Changes to a minibinder against an actinomycete protein

The target is a mycothiol-dependent maleylpyruvate isomerase metal-binding domain-containing protein from Actinomycetes.

Target sequence: MSTAIDPRPLYRDALAWVDLLFARVRPEQMTDPTPCPDFDVRALLGHLVATVDRGRVIGDGGDPLSIPEFLTGVPDDAWRAELERAQAHYRKVWSDDDLLDRPVVAPWGTVPGRAAVLSNLNEALVHGWDLSAATGLPAEPDTALVEAAFAVARRTIPAAGRGGRVPFGTVVESAPDASPLERLANWSGRNTAAWRR

Starting sequence of the 79-residue binder: MKEYFTFQLRLLLNAVDVDDELEEEDLTDDAKLILNFFKDPDKLDEAEKRVEEKNFAPKEIYDLAVKAARVYKKIKRKQ

This is the structural model for those sequences.
């Protein structure tokens, strides 16, 4: 794989999959717990939309801390519309190819724009798994998409020294029959076996 | 901020291309500490300490890290 990968198509495809999950969340599930101990399903939906808005602000040169941890006040039937709103703004900002190689300011530091998009991709897939696990919805994103994202995650997020210095849980050993998405989630510290139905 | 420093640097490393015109000898001492971290994760504390001592602005950290990453990729390509 080239060190100059354009991650924008991968992130677009990850968000398209997340949108399919949003479409199938039922209203009675909104207060159910998720693998994210601080978020019920409604908060997780709001968090996913907020990550897209934050990615757009990062590309705009704005203050990423101006975006709340998760959106609130959205009617339960309007989450797909909010996700599309966030995506439309994101696509407009990130259509500038030069942004991938220019410095942008993220909460974790100043990085090339390409790195910010790669971080967004990982967030979308792992939180997509969180949502799928919480709601019982099928979690079947394209295998090639997940494999590409996992290759980057293995190089980016070290296996050791996690916690205080690296804000990910300890790597979870994947089951022999773990799906590609489960393997990515395990690398990010998720115990996917605990959420199997 | 501290819990994100390793993440920032490793994510940056995946986003940067080699620069054939840049040699390790061209790096400042500050950038060499970041290169040392790329070579050996146990060198993180030394790199963090230098950044804190110099009170580098975020753009200064970025410029040092990009140069260190480009040199590191050159070294790894030869190995």
């Amino acid at each position: 794989m080239s060190t100059a990968i354009d991650p924008r198509p991968l992130y677009r495809d990850a968000l398209a999959w997340v949108d399919l999950l949003f479409a199938r969340v039922r209203p009675e599930q909104m207060t159910d717990p998720t693998p994210c101990p601080d978020f019920d399903v409604r908060a997780l939906l709001g968090h996913l939309v907020a990550t897209v808005d934050r990615g757009r602000v990062i590309g705009d040169g704005g203050d990423p801390l101006s975006i709340p941890e998760f959106l609130t006040g959205v009617p339960d039937d309007a989450w797909r519309a909010e996700l599309e709103r966030a995506q439309a703004h994101y696509r407009k900002v990130w259509s500038d190819d030069d942004l991938l190689d220019r410095p942008v300011v993220a909460p974790w530091g100043t990085v090339p724009g390409r790195a910010a998009v790669l971080s967004n991709l990982n967030e979308a897939l792992v939180h997509g798994w969180d949502l799928s696990a919480a709601t019982g919805l099928p979690a079947e994103p394209d295998t090639a998409l997940v494999e590409a994202a996992f290759a980057v995650a293995r190089r980016t997020i070290p296996a050791a020294g996690r916690g205080g210095r690296v804000p990910f849980g300890t790597v979870v050993e994947s089951a022999p029959d773990a799906s590609p998405l489960e393997r990515l989630a395990n690398w990010s510290g998720r115990n996917t076996a605990a959420w199997r139905r | 901020m501290k819990e994100y420093f390793t993440f920032q640097l490793r994510l940056l490393l995946n986003a940067v291309d080699v620069d054939d015109e840049l040699e390790e000898e061209d790096l400042t001492d500050d950038a060499k500490l970041i290169l040392n971290f790329f070579k050996d994760p146990d060198k993180l504390d030394e790199a963090e300490k230098r950044v804190e001592e110099k009170n580098f602005a975020p753009k200064e950290i970025y410029d040092l890290a990009v140069k260190a990453a480009r040199v590191y990729k050159k070294i790894k390509r030869k190995q």

The site on the target includes a stretch of strand and loop from Pro103 to Pro112, helices carrying Ala115 and Thr156, and a loop running through Arg165 to Phe168. All structures and binding effects here are computed predictions, not experimental findings. Each step alters the best design so far, called the reference, and is judged against it.

The first step changes Tyr62 to Val in the binder's fourth helix. Next to the reference, this variant is predicted to bind far worse. The tyrosine lies against target Pro103, Thr110, Val111 and Pro112, a surface that a short valine probably cannot cover. The variant cannot be placed reliably on the target, so its contacts are unknown. Tyr62 stays.

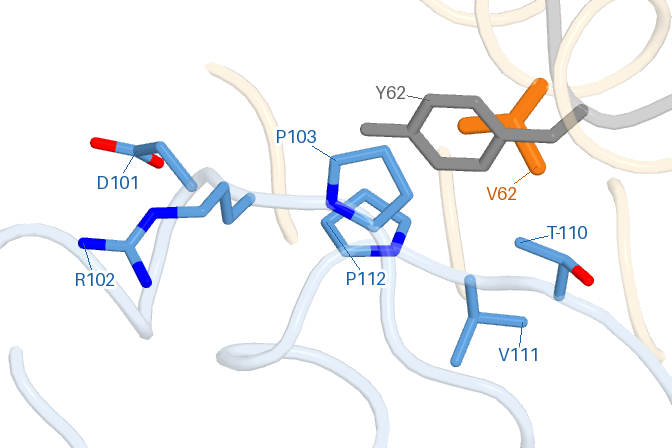
Binder Tyr62 to Val, with the old side chain gray, the new one orange, and target residues including Pro103, Val111 and Pro112 blue. These views use one predicted model apiece and draw its polar contacts as dashes; the text counts only contacts that most of the models share.

With Leu12 changed to Ile in the binder's first helix, the modelled interaction is greatly strengthened. Leucine touches target Pro112, while isoleucine also reaches Val111. Nearby, binder Leu11 gains target Val111 and binder Asn14 settles against target Thr156, though binder Ala15 loses target Ala115. Branching closer to the backbone seems to fit this nonpolar patch better. This variant becomes the reference.

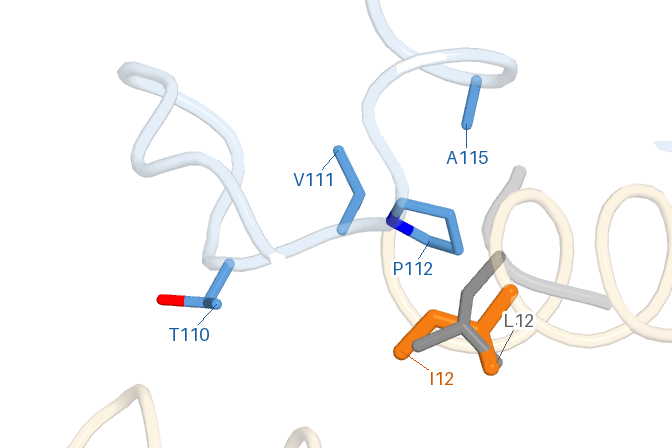
Binder Leu12 to Ile, beside target Val111 and Pro112.

With Glu3 to Lys and Leu11 to Val in the first helix, predicted binding is weaker, and both are dropped. Position 3 only grazes the target's Arg165 loop either way, and valine keeps leucine's target partners Trp108, Val111, Ala115 and Thr156. A positive charge near arginine or a looser fit could be responsible, but the contacts do not settle it.

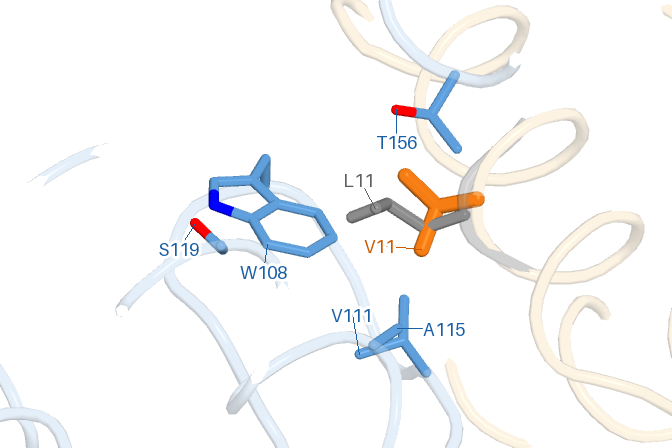
Binder Leu11 to Val, among target Trp108, Val111, Ala115 and Thr156.

The computed effect of changing binder Glu3 to Asn is neutral. Asparagine still skims target Gly164 and Arg165, and binder Phe7 loses target Thr156 at no evident cost. The negative charge at position 3 appears dispensable, but the reference keeps Glu3.

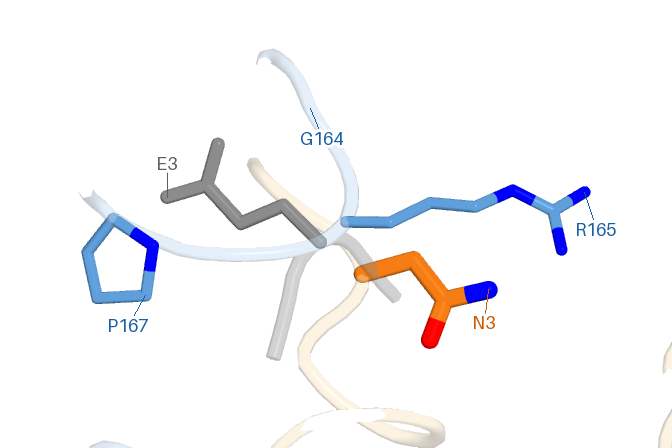
Binder Glu3 to Asn, near target Gly164, Arg165 and Pro167.

For Phe7 to Tyr in the first helix, the interface is predicted to bind better. The ring keeps its place among target Trp108, Thr156, Ile157 and Phe168, and the added hydroxyl forms a hydrogen bond to target Ser119. The gain probably comes from satisfying a polar group in a largely nonpolar pocket without giving up packing. Tyr7 is carried forward.

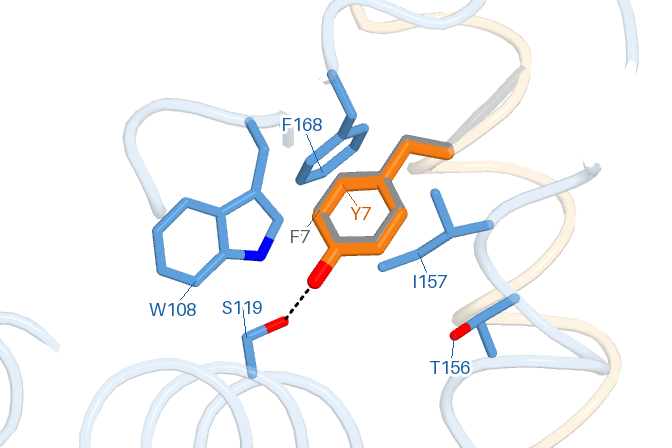
Binder Phe7 to Tyr, among target Trp108, Ser119, Ile157 and Phe168.

The Leu44 to Ile variant, altered in the binder's third helix, is expected to bind about as well as the reference. Both isomers rest against target Arg165, whose flexible side chain may accommodate either shape. Leu44 remains.

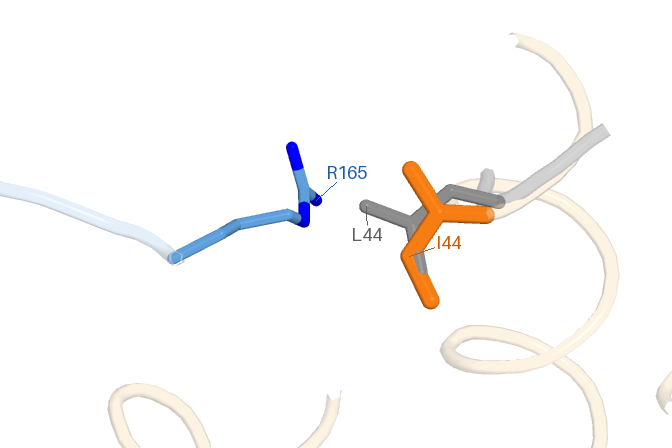
Binder Leu44 to Ile, beside target Arg165.

The next step changes Tyr7 to Leu and Gln8 to Met in the first helix. Next to the reference, predicted binding is worse. Leucine only brushes the pocket and cannot bond to target Ser119. Methionine stays against target Gly109 but loses glutamine's hydrogen bond to the target backbone at Thr110. Binder Thr6 also leaves target Val166. Either change could account for the drop, and neither is kept.

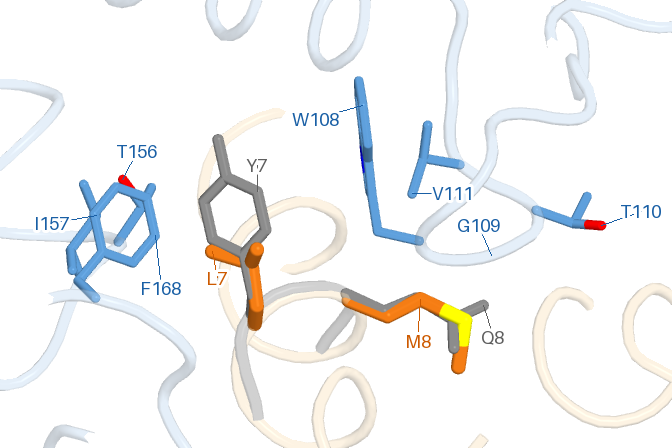
Binder Tyr7 to Leu and Gln8 to Met, with target Trp108, Gly109, Thr110 and Phe168.

When binder Gln8 changes to Glu, the modelled interaction is weakened. Both side chains touch target Gly109 and bond to the Thr110 backbone, so the contacts do not explain the result. One possibility is that a charged group pays more to shed its water here than a neutral amide does. Gln8 stays.

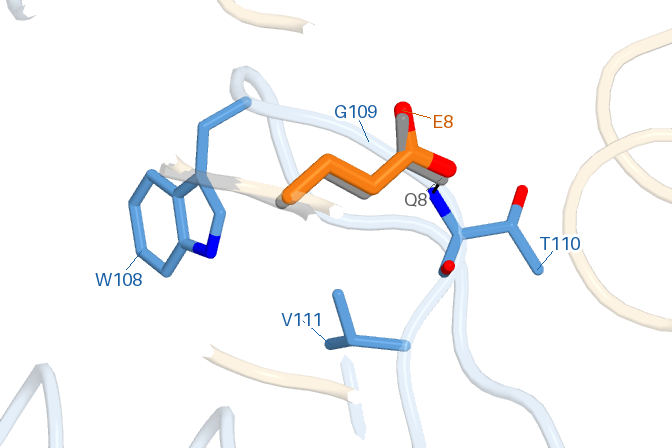
Binder Gln8 to Glu, beside target Gly109 and Thr110.

With binder Tyr62 changed to Asn, predicted binding is weaker than for the reference. Asparagine keeps target Thr110 and Val111 but misses Pro103 and Pro112. Binder Leu11 also loses target Val111 and Ala115, although binder Val66 and Asn14 gain packing. Proline rings stack well on aromatic faces, which may be why a small amide falls short. The change is dropped.

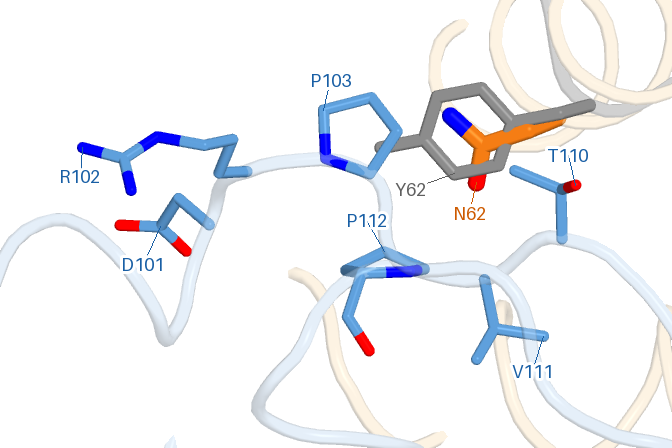
Binder Tyr62 to Asn, with target Pro103, Thr110, Val111 and Pro112.

The computed effect of Asn14 to Glu together with Ala15 to Val, at the end of the first helix, is an improvement. Glutamate turns a hydrogen bond with target Arg155 into a salt bridge, and touches target Val152 as well as Thr156. Valine keeps alanine's target partners Pro112 and Arg114 and adds Ala115. Charge pairing and fuller packing may both help, though their shares cannot be separated. Both changes enter the reference.

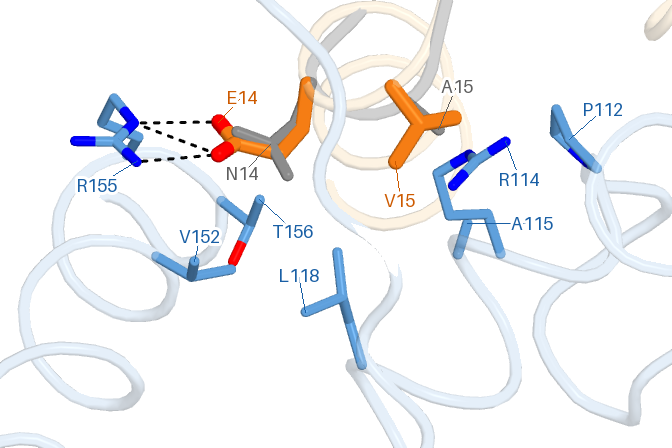
Binder Asn14 to Glu and Ala15 to Val, with target Pro112, Ala115, Val152 and Arg155.

For Asp17 to His, in the binder loop after that helix, the interface is predicted to bind no differently. Aspartate hardly reaches target Ser2 and Ala4, whereas histidine lies against Thr3 and Ala4. Chain ends are often mobile, so contact there may be worth little. Asp17 remains.

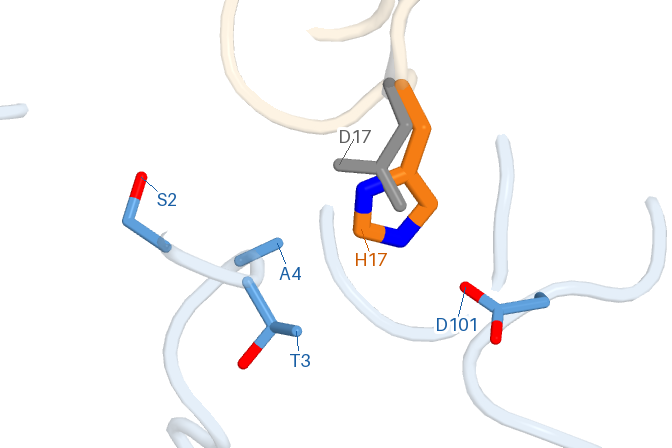
Binder Asp17 to His, near target Ser2, Thr3 and Ala4.

The variant with Arg10 to His and Val15 to Phe, both in the first helix, is expected to bind worse. Histidine keeps target Thr156 and adds Pro158. Phenylalanine keeps target Arg114 and Ala115 but trades Pro112 for Leu118. The ring may be too bulky, or the long, charged arginine may be missed. Neither change is kept.

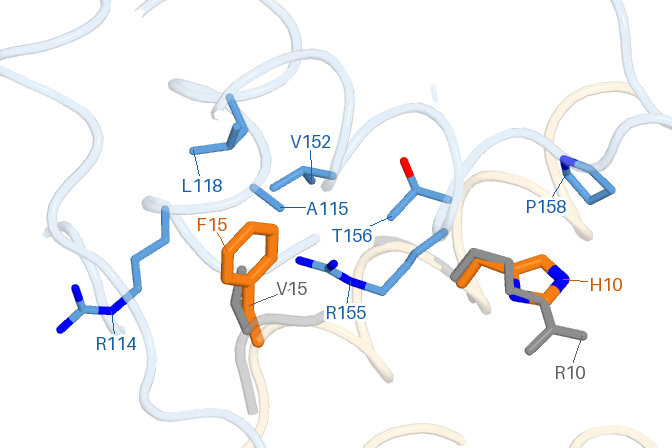
Binder Arg10 to His and Val15 to Phe, with target Arg114, Leu118, Thr156 and Pro158.

Next to the reference, the variant with binder Tyr62 changed to Phe is predicted to bind about equally well. Phenylalanine covers the same target residues, Pro103, Thr110, Val111 and Pro112. Taken with valine and asparagine, this suggests that the ring matters here and the hydroxyl does not. The reference keeps Tyr62.

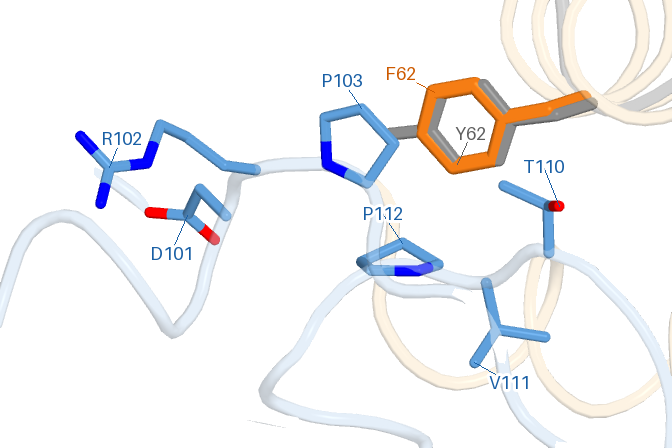
Binder Tyr62 to Phe, with target Pro103, Thr110, Val111 and Pro112.

In the variant with Thr6 to Tyr and Gln8 to Phe, along the first helix, the modelled interaction is weakened. Position 6 touches target Pro158 either way. Phenylalanine adds target Trp108 and Val111 but gives up the Thr110 backbone bond. Binder Tyr7 loses target Trp108 and binder Leu11 loses target Ala115, though binder Arg10 gains a bond to the target backbone at Arg155. New contacts may thus come at the expense of better ones. Both changes are dropped.

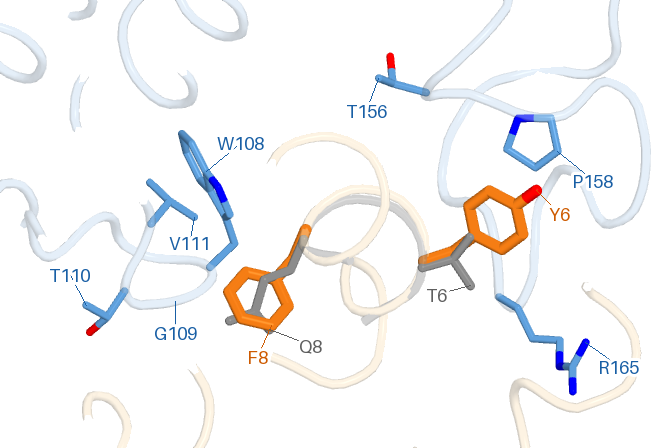
Binder Thr6 to Tyr and Gln8 to Phe, with target Trp108, Thr110, Val111 and Pro158.

With Asp45 changed to Glu in the third helix, predicted binding is about the same. Aspartate forms a salt bridge with target Arg165, which the longer glutamate scarcely touches. That bridge may contribute little, perhaps because binder Glu48 can pair with the same arginine. Asp45 stays.

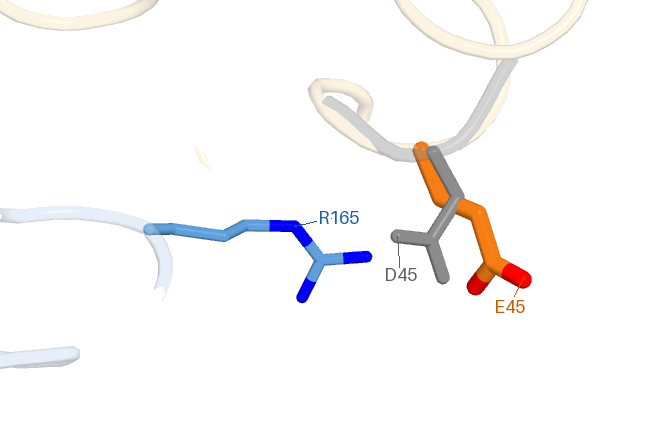
Binder Asp45 to Glu, beside target Arg165.

The computed effect of Glu3 to Asn in the first helix with Pro58 to Thr in the fourth is neutral. Position 3 eases away from target Pro167, which binder Lys2 now touches. Where proline only skims target Thr110, threonine forms a hydrogen bond to it and rests on Gly109. These shifts may be minor or may cancel, and the reference stands.

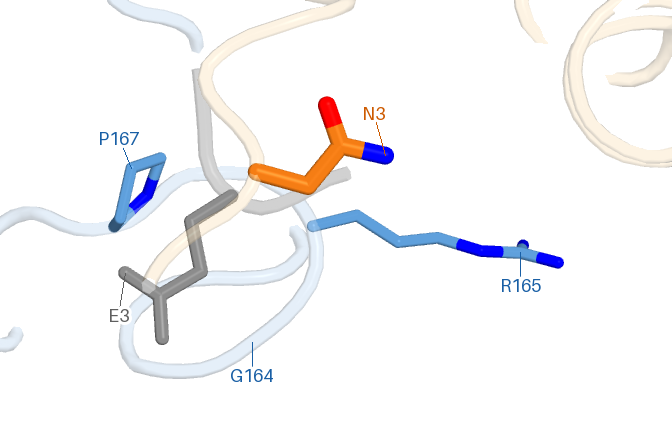
Binder Glu3 to Asn, near target Arg165 and Pro167.

For binder Ile12 to Val with Pro58 to Leu, the interface is predicted to bind worse. Valine touches target Val111 as isoleucine does, leucine reaches target Gly109, and binder Leu11 gains target Trp108, so the contacts show no clear loss. Valine may fill its space less well, but leucine could also be the cause. Neither is kept.

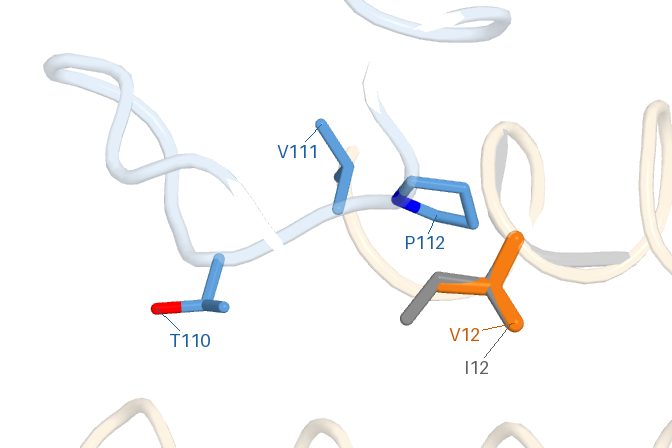
Binder Ile12 to Val, beside target Thr110, Val111 and Pro112.

The best design overall carries Phe7 to Tyr, Leu12 to Ile, Asn14 to Glu and Ala15 to Val. It is predicted to bind far better than the start, and its interface is modelled with confidence.

Final sequence: MKEYFTYQLRLILEVVDVDDELEEEDLTDDAKLILNFFKDPDKLDEAEKRVEEKNFAPKEIYDLAVKAARVYKKIKRKQ

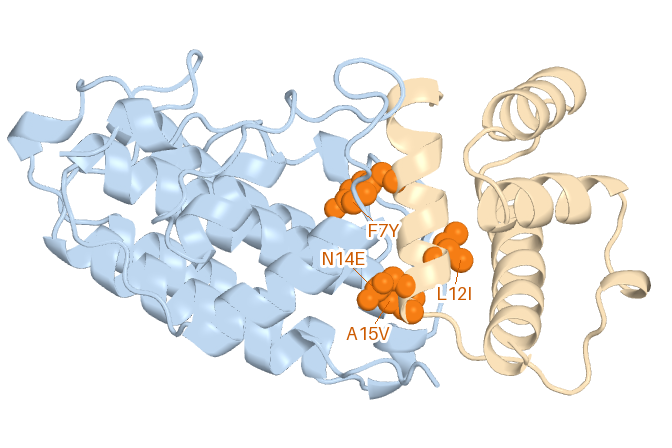
The final complex, with the target pale blue, the binder pale orange and side chains that differ from the start as orange spheres.

The predictions favor a binder whose first helix carries most of the interface. Tyrosine at 7 fills the target's Trp108 pocket and bonds to Ser119, and neutral glutamine at 8 bonds to the target backbone. Leucine at 11 and isoleucine at 12 cover target Val111. Glutamate at 14 and valine at 15 are favored as a pair, facing target Arg155 and Ala115. On the fourth helix, position 62 calls for an aromatic ring, tyrosine or phenylalanine, against target Pro103 and Pro112. Binder positions 3, 17, 44 and 45 tolerate the single changes tried.

The predictions disfavor small side chains at binder position 62 and a negative charge at 8. With less certainty, since these changes come in pairs, they also argue against shrinking 7, 11 or 12, making 8 nonpolar, and placing a large ring at 15.